Student: The target is glutamyl-tRNA reductase from Gammaproteobacteria.

Target sequence: MFHKSFSVAKRVRTETDIGSSAVSVAFAACSLARQIFESMSEVNVLLVGAGETIELVARYLREHQVKKMVIANRTRERAQVLADEVQAEAITLPEIDERLYKADIIISSTASPLPIIGKGMVERSLKARRNQPMLFIDIAVPRDIEPEVGKLSNVYLYTVDDLHAIIEHNLSQRKAAAVQAEDIVKQESLNFMEWMRSQSAVSSIRDYRSMADNIREELVEKTLIAIQQGADVESAVNDLSRKLTNRLIHAPTKSLQKAASSGDLEQLNLLRDSLGLDQC

Starting minibinder: MDEEEIYEFLMSLPPVDVFDAAFYLFSYLEIMDDPSEEDESLVKVFLEAFKERYKELEENDDDDDDTKNHKEILDILIKEARKILKKIEEQRKQ

Here is the predicted structure of the unmutated complex.
Amino acid sequence: MFHKSFSVAKRVRTETDIGSSAVSVAFAACSLARQIFESMSEVNVLLVGAGETIELVARYLREHQVKKMVIANRTRERAQVLADEVQAEAITLPEIDERLYKADIIISSTASPLPIIGKGMVERSLKARRNQPMLFIDIAVPRDIEPEVGKLSNVYLYTVDDLHAIIEHNLSQRKAAAVQAEDIVKQESLNFMEWMRSQSAVSSIRDYRSMADNIREELVEKTLIAIQQGADVESAVNDLSRKLTNRLIHAPTKSLQKAASSGDLEQLNLLRDSLGLDQC
Amino acid sequence: MDEEEIYEFLMSLPPVDVFDAAFYLFSYLEIMDDPSEEDESLVKVFLEAFKERYKELEENDDDDDDTKNHKEILDILIKEARKILKKIEEQRKQ
């Protein structure tokens, strides 16, 4: 089909059409961060700029409960409005040099005609961080971050062109994207209460304990590997305790939310009794 | 899963899970040249869920930072959903 071939060829996208929306940037940033860092709740974020894209990224990362967020802008006042709403700190651009070493993720979108973050700043930051990974996402045109930064070890530098390629790769996975959204819906329909009701009391107790033991074994194994690789023992133990608690309460928390939102008081009361909330 | 089942499930999720699903779907659809009728239907379901969640936050009249953050994200997602649906409608007229 001659006209089908021409139609496909004419669908070549420009960079302004792909990776330019705040939603697609926020999604890509969060997705990349999850690939590099074990837990978003342990991540310190530096946002550079105060435009629409930076605003959505800040709000989205706040929903993921990142550890600390700093927003840098040319004017402190513009950054301060957003920072107050997302429980972040507002700083000015000159302050970045002394704060950069504290950040795990840096997302930059300014109107600056010259780079704001250079190789020297990042080299000093890596040294102070003992070479812990840094993720840089530079969506500014022209670039806010010197390209040489991307050549440093333990640095992951993505530009708007790189995000475009990530999104285009997912275009060939269009069915997979729809399936993933559907899979999220399907998996969240399985909840703690439905699992408990479908099994006998004995098998339910065994499965509940097995689930908890599996989570514990997984996290202990990861913690021991981290210690063998030089992680601080006290920090590793504290991280284990926090992650274990969060994993164990996740499904019951979702079940409480579902029962409350449905208005089913009998289900809600059963959940509260099961979790020991009314009796202790 | 039909549209009603998806809607009810979206309304049962924590806000962050709804946002994750929406951001994933919308980012993918933003670059699609030929979205299906199933894609369009799914966006409409998400849009209705966003509108209802926004209404619920308005009715509760909570003024904390979390409520404000959720409403701002929902407002953006509603606008993006409408933009995607308009793009799909325009493409089908050609």

Tutor: Every structure and binding outcome here comes from computation, and none from measurement.

Student: The first trial is F19I/F23H/P35E. Binder F19 rests against target E63, F23 sits among target V23, A26, F27, L56 and Y60, and P35 lies free in a loop. What happens?

Tutor: The modelled interaction gets far weaker, so the starting design remains the incumbent. No reliable pose emerges. Polar histidine probably suits that hydrophobic patch badly, though the other swaps may contribute.

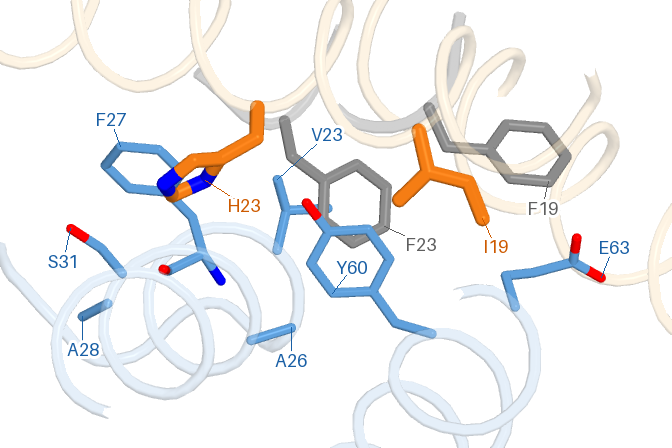
F23H and F19I near target V23, F27, Y60 and E63, with old side chains gray, new ones orange and target residues blue. Here and below, any dashes link polar atoms that lie close in one sampled model; only those that persist from model to model count as bonds in the text.

Student: What about V16A/F23M, both in helix 2? Binder V16 touches target E63 and H64, and F23 occupies that same patch.

Tutor: It is a poorer predicted binder. The pose shifts, A16 loses target H64, and M23 loses target L56. Both stay nonpolar, so the likely cost is lost bulk and fit.

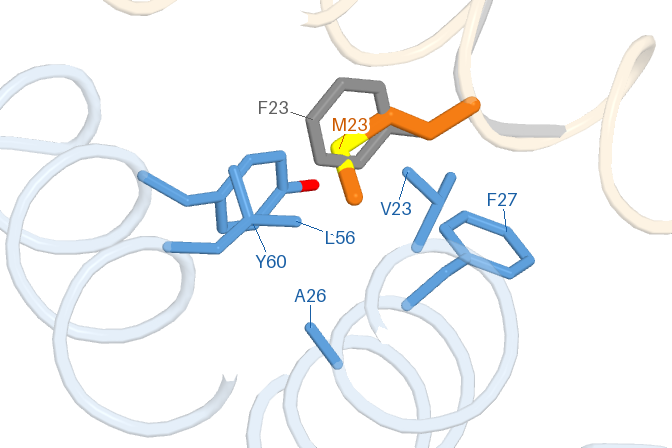
F23M beside target V23, A26, F27, L56 and Y60.

Student: Next is D17E/S27G/D34F. Binder D17 sits near the like charge of target E188, S27 meets target S24 and F27, and loop residue D34 has no regular partner.

Tutor: The modelled interaction gets weaker. E17 and F34 find no lasting contact, and G27 only grazes the target, although the shifted binder sets E30 against target S21 and I31 against target H164. Glycine may both remove packing and loosen helix 2.

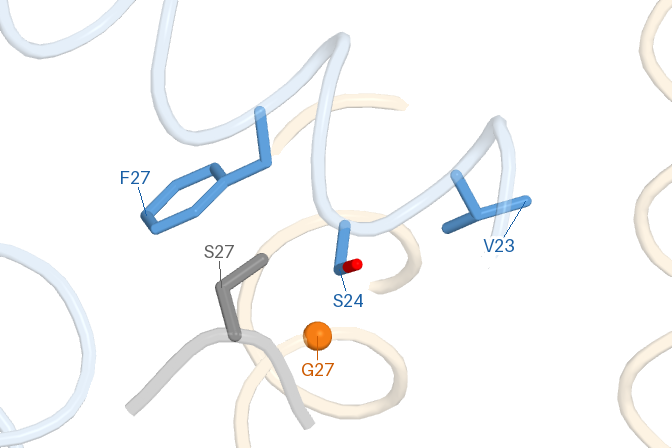
S27G beside target V23, S24 and F27.

Student: And P14V/F26A/K87D? Binder F26 just brushes target V23, while P14 in a loop and K87 in helix 4 make no consistent contact.

Tutor: This is a far poorer predicted binder, with no dependable placement. The contacts don't explain it. Perhaps these swaps disturb the binder's own fold.

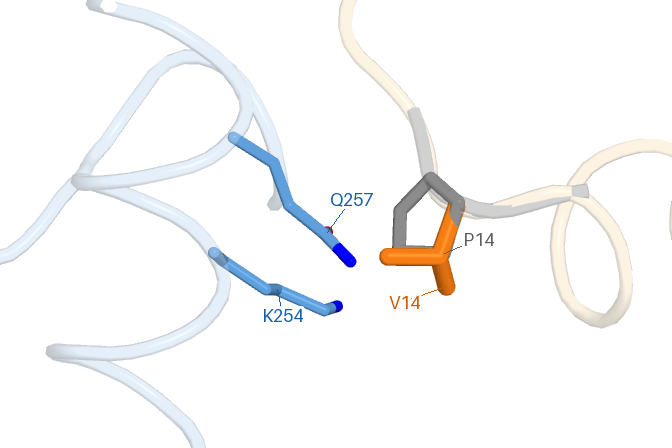
P14V with target K254 and Q257.

Student: How does S12Y/I31W/I76W fare? Binder S12 has no steady partner, I31 touches target I167, and I76 touches target L56.

Tutor: The modelled interaction weakens. Y12 reaches target V202, I205 and R209, W31 adds target R13 and H164, and W76 adds target A22 and V23. But the pose moves, and binder E80 loses target V23. The large rings may gain their contacts at the expense of overall fit.

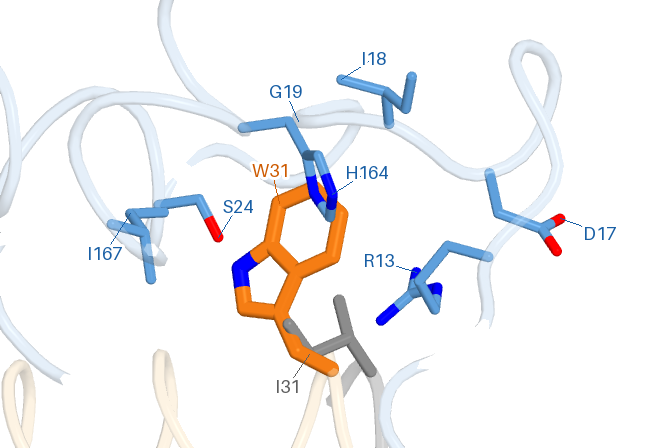
I31W near target R13, H164 and I167.

Student: Consider M1F/D33Y/N69L. Binder M1 lies against target V185 and K186, D33 skims target R11, and N69 in helix 4 hydrogen-bonds to target R59 and E63.

Tutor: Predicted binding is much weaker, and the pose is uncertain. Leucine cannot make asparagine's side-chain hydrogen bonds, including one to the backbone of target R59. That is a plausible cause, but it isn't isolated.

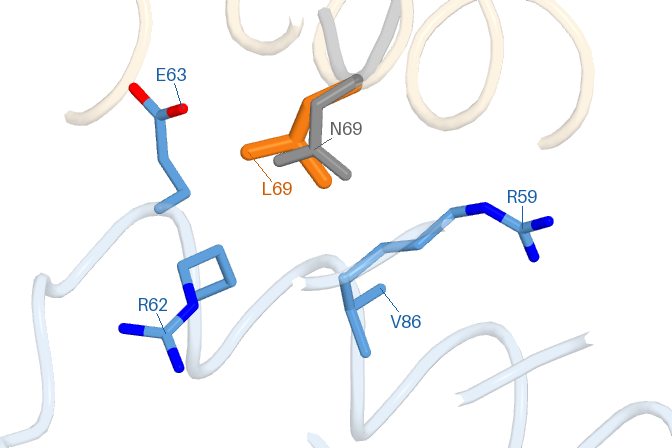
N69L near target R59, R62 and E63.

Student: What about D33W/H70F? Binder D33 has that faint contact with target R11, and H70 hydrogen-bonds to target E63.

Tutor: The result is a poorer predicted binder. W33 has no stable partner, and F70 merely leans on target E63, though the shifted pose pairs binder D66 with target R62. The target's carboxylate probably prefers a polar partner to a plain ring.

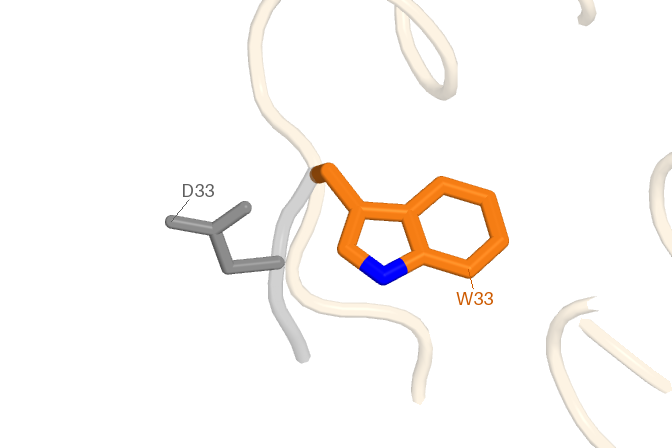
D33W, with no target residue close enough to be drawn.

Student: Then I31L/I73L? Binder I31 contacts target I167, and I73 lies along target R59 and E63.

Tutor: The modelled interaction is about the same, so the incumbent stays. L73 keeps those partners, and L31 turns to target I18. As the pose adjusts, binder D65 gains target Q87 and binder F23 loses target A26. Both positions seem to tolerate a similarly sized hydrophobic side chain.

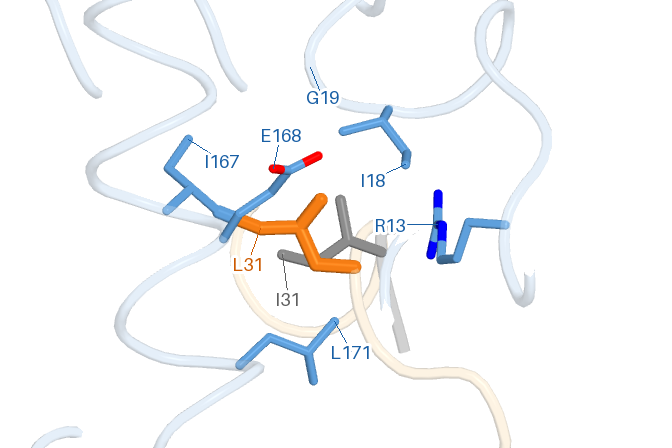
I31L near target I18, I167 and L171.

Student: Next comes Y28W/E72L. Binder Y28 touches target L171, and E72 rests on target R59, near the like charge of target E55.

Tutor: The modelled interaction gets weaker. The pose shifts, but W28 still meets target L171 and L72 still meets target R59. Removing a possible repulsion might have helped, so the contacts leave this unexplained.

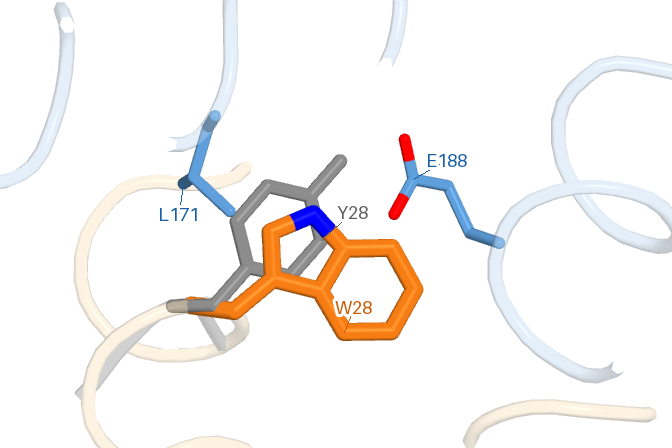
Y28W with target L171 and E188.

Student: And D20E/E80L? Binder D20 forms a salt bridge with target R34 and hydrogen-bonds to target Y60 and H64, while E80 touches target V23.

Tutor: That gives a far poorer predicted binder, with no trustworthy pose. Glutamate keeps the charge but is a carbon longer, which may misalign that polar network. The swap at 80 could also matter.

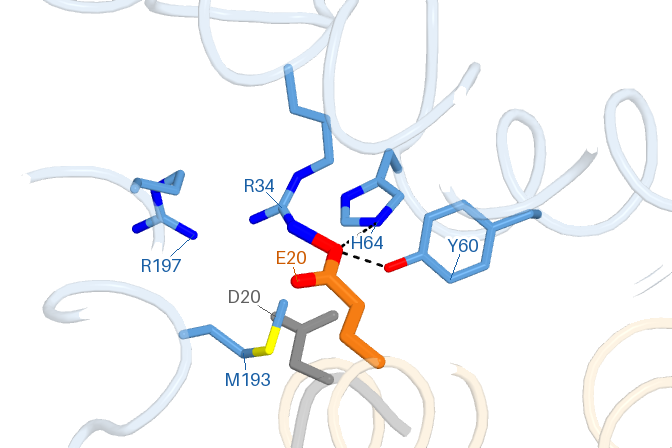
D20E near target R34, Y60 and H64.

Student: D20Y/E80M changes the same binder positions, facing the target's R34 cluster and V23. How does it compare with the incumbent?

Tutor: Again the modelled interaction is far weaker, and the binder cannot be placed reliably. Tyrosine is bulky and uncharged. Both trials suggest that position 20 needs a short acid, though neither changes it alone.

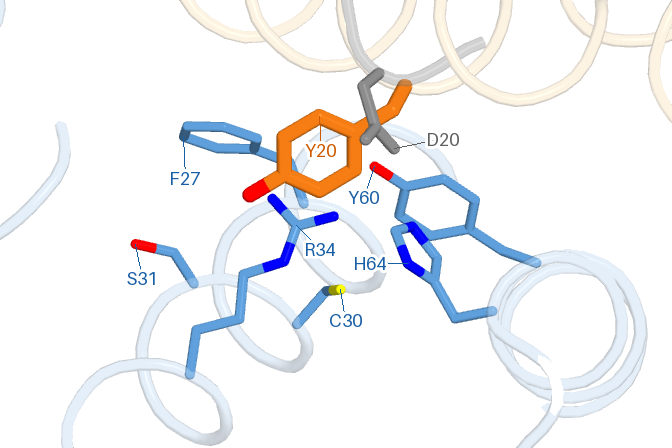
D20Y near target F27, R34, Y60 and H64.

Student: What about Y28Q/H70R? Binder Y28 lies against target L171, and H70 hydrogen-bonds to target E63.

Tutor: The modelled interaction gets stronger, and this becomes the incumbent. Q28 keeps target L171, adds N170 and hydrogen-bonds to target R174. R70 forms a salt bridge with target E63, and the shifted pose brings binder S27 against target I167. Both swaps plausibly supply better polar partners, so neither gets sole credit.

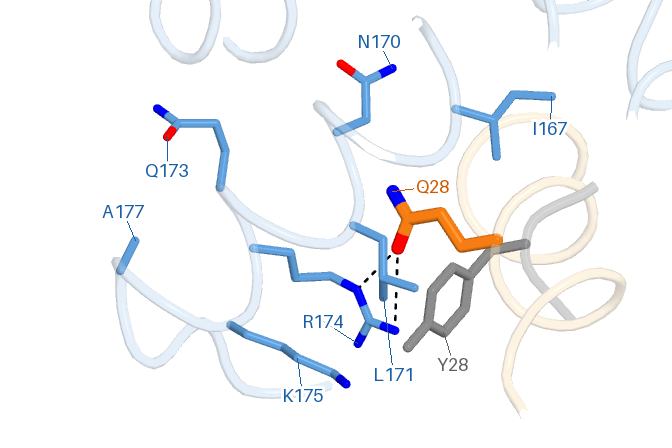
Y28Q near target N170, L171 and R174.

Student: On that incumbent comes D39E/N69D. Binder D39, in helix 3, has a salt bridge with target R174, and N69 hydrogen-bonds to target R59 and E63.

Tutor: It is a poorer predicted binder. E39 forms salt bridges with target R174 and K175, and D69 with target R59 and R62, but asparagine's hydrogen bonds are gone. Aspartate lacks the amide donor and may repel target E63, possibly outweighing the new charge pairs.

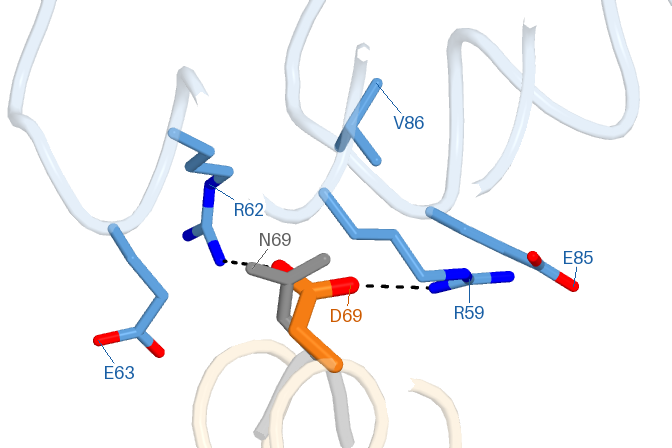
N69D near target R59, R62 and E63.

Student: And F23N/I73K? Binder F23 now sits against target V23, F27, L56 and Y60, and I73 against target R59.

Tutor: The modelled interaction gets much weaker, leaving no credible pose. Asparagine probably covers the hydrophobic patch poorly, and lysine would put a positive charge beside the target's arginine.

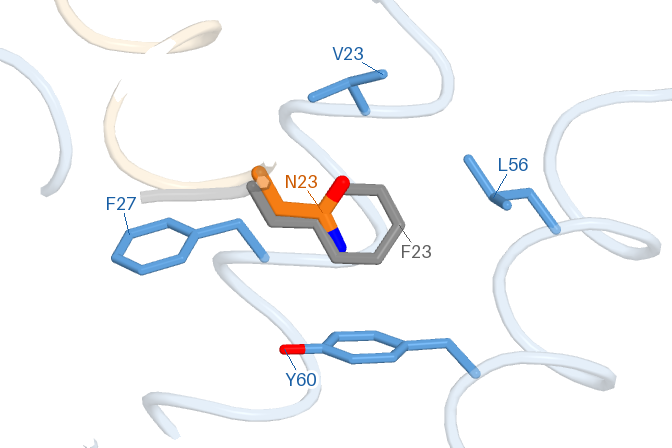
F23N beside target V23, F27, L56 and Y60.

Student: How about F26H/N69D/E72R? Binder F26 grazes target V23, N69 bonds to target R59 and E63, and E72 touches target R59 near E55.

Tutor: This one is a far poorer predicted binder, and its pose is unresolved. Losing the amide at 69, placing arginine beside target R59, or disturbing the fold at 26 could each contribute.

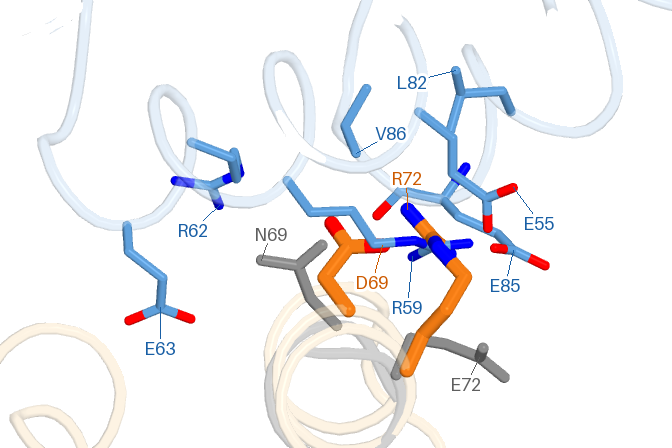
N69D and E72R near target E55, R59, R62 and E63.

Student: Next is A21V/Y24I, in helix 2. Binder A21 lightly touches target F192, while Y24 contacts target F27, N170, I184 and F192.

Tutor: The modelled interaction weakens. V21 reaches target V185, but I24 keeps only target F27, and in the shifted pose binder D39 loses its salt bridge to target R174. Isoleucine probably cannot span the surface that tyrosine covers.

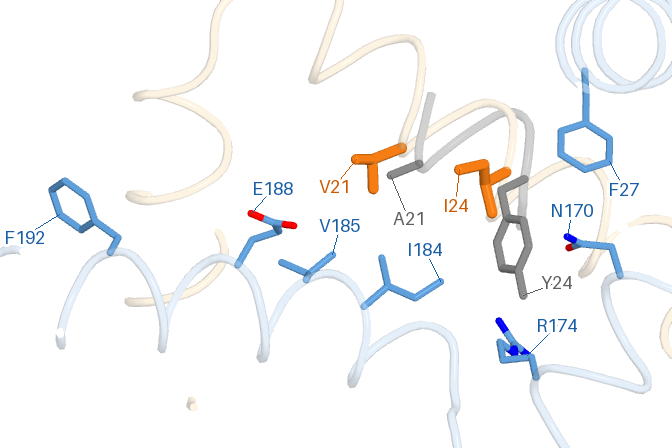
Y24I and A21V near target F27, N170, V185 and F192.

Student: What about M32Q/D65P/E80H? Binder M32, in a loop, touches target L171. In helix 4, D65 skims target D84, E85 and Q87, and E80 meets target V23.

Tutor: It is a better predicted binder and becomes the incumbent. The pose shifts, and Q32 keeps target L171 while adding a hydrogen bond to target R174. P65 only brushes target E85 and Q87, and H80 still meets target V23. The new hydrogen bond is a likely contributor, but no swap is isolated.

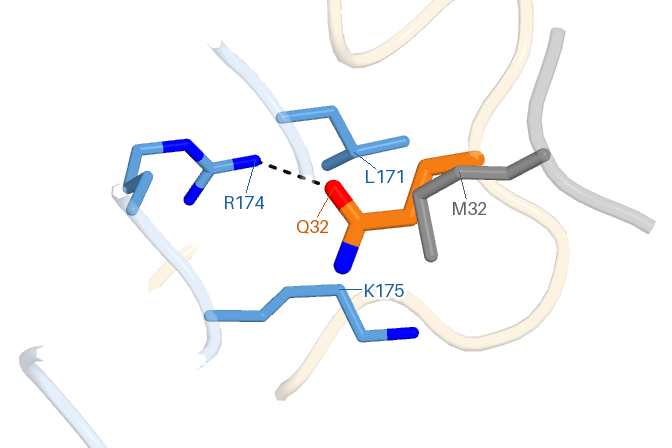
M32Q near target L171, R174 and K175.

Student: Which design is best overall?

Tutor: That incumbent, carrying Y28Q/M32Q/D65P/H70R/E80H. It is a far better predicted binder than the start, with a confidently modelled interface.

Its sequence: MDEEEIYEFLMSLPPVDVFDAAFYLFSQLEIQDDPSEEDESLVKVFLEAFKERYKELEENDDDDPDTKNRKEILDILIKHARKILKKIEEQRKQ

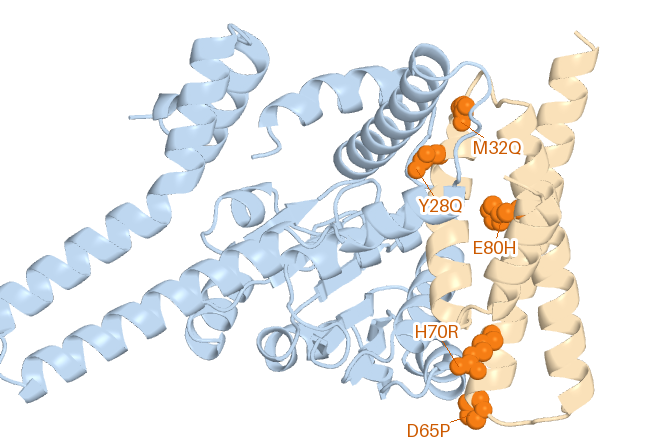
The whole complex, with the target pale blue, the binder pale orange and side chains that differ from the start as orange spheres.

Student: So what does this target want from a binder?

Tutor: The predictions favor a helix 2 with aromatic rings at 23 and 24. Binder F23 covers target V23, F27, L56 and Y60, and Y24 reaches target F27, N170, F192 and W195. They also favor a short acid at 20 for target R34, Y60 and H64, and a medium-sized hydrophobic residue at 31. Around target R174, they favor glutamines at 28 and 32, alongside binder D39.

In helix 4, they favor an amide at 69 for target R59, arginine at 70 for target E63, and aliphatic side chains at 73 and 76.

Because the swaps come in groups, the cautions are inferences. The predictions argue against polar residues at 23, longer side chains at 20, glycine at 27, losing the amide at 69, and adding large rings just to gain contacts.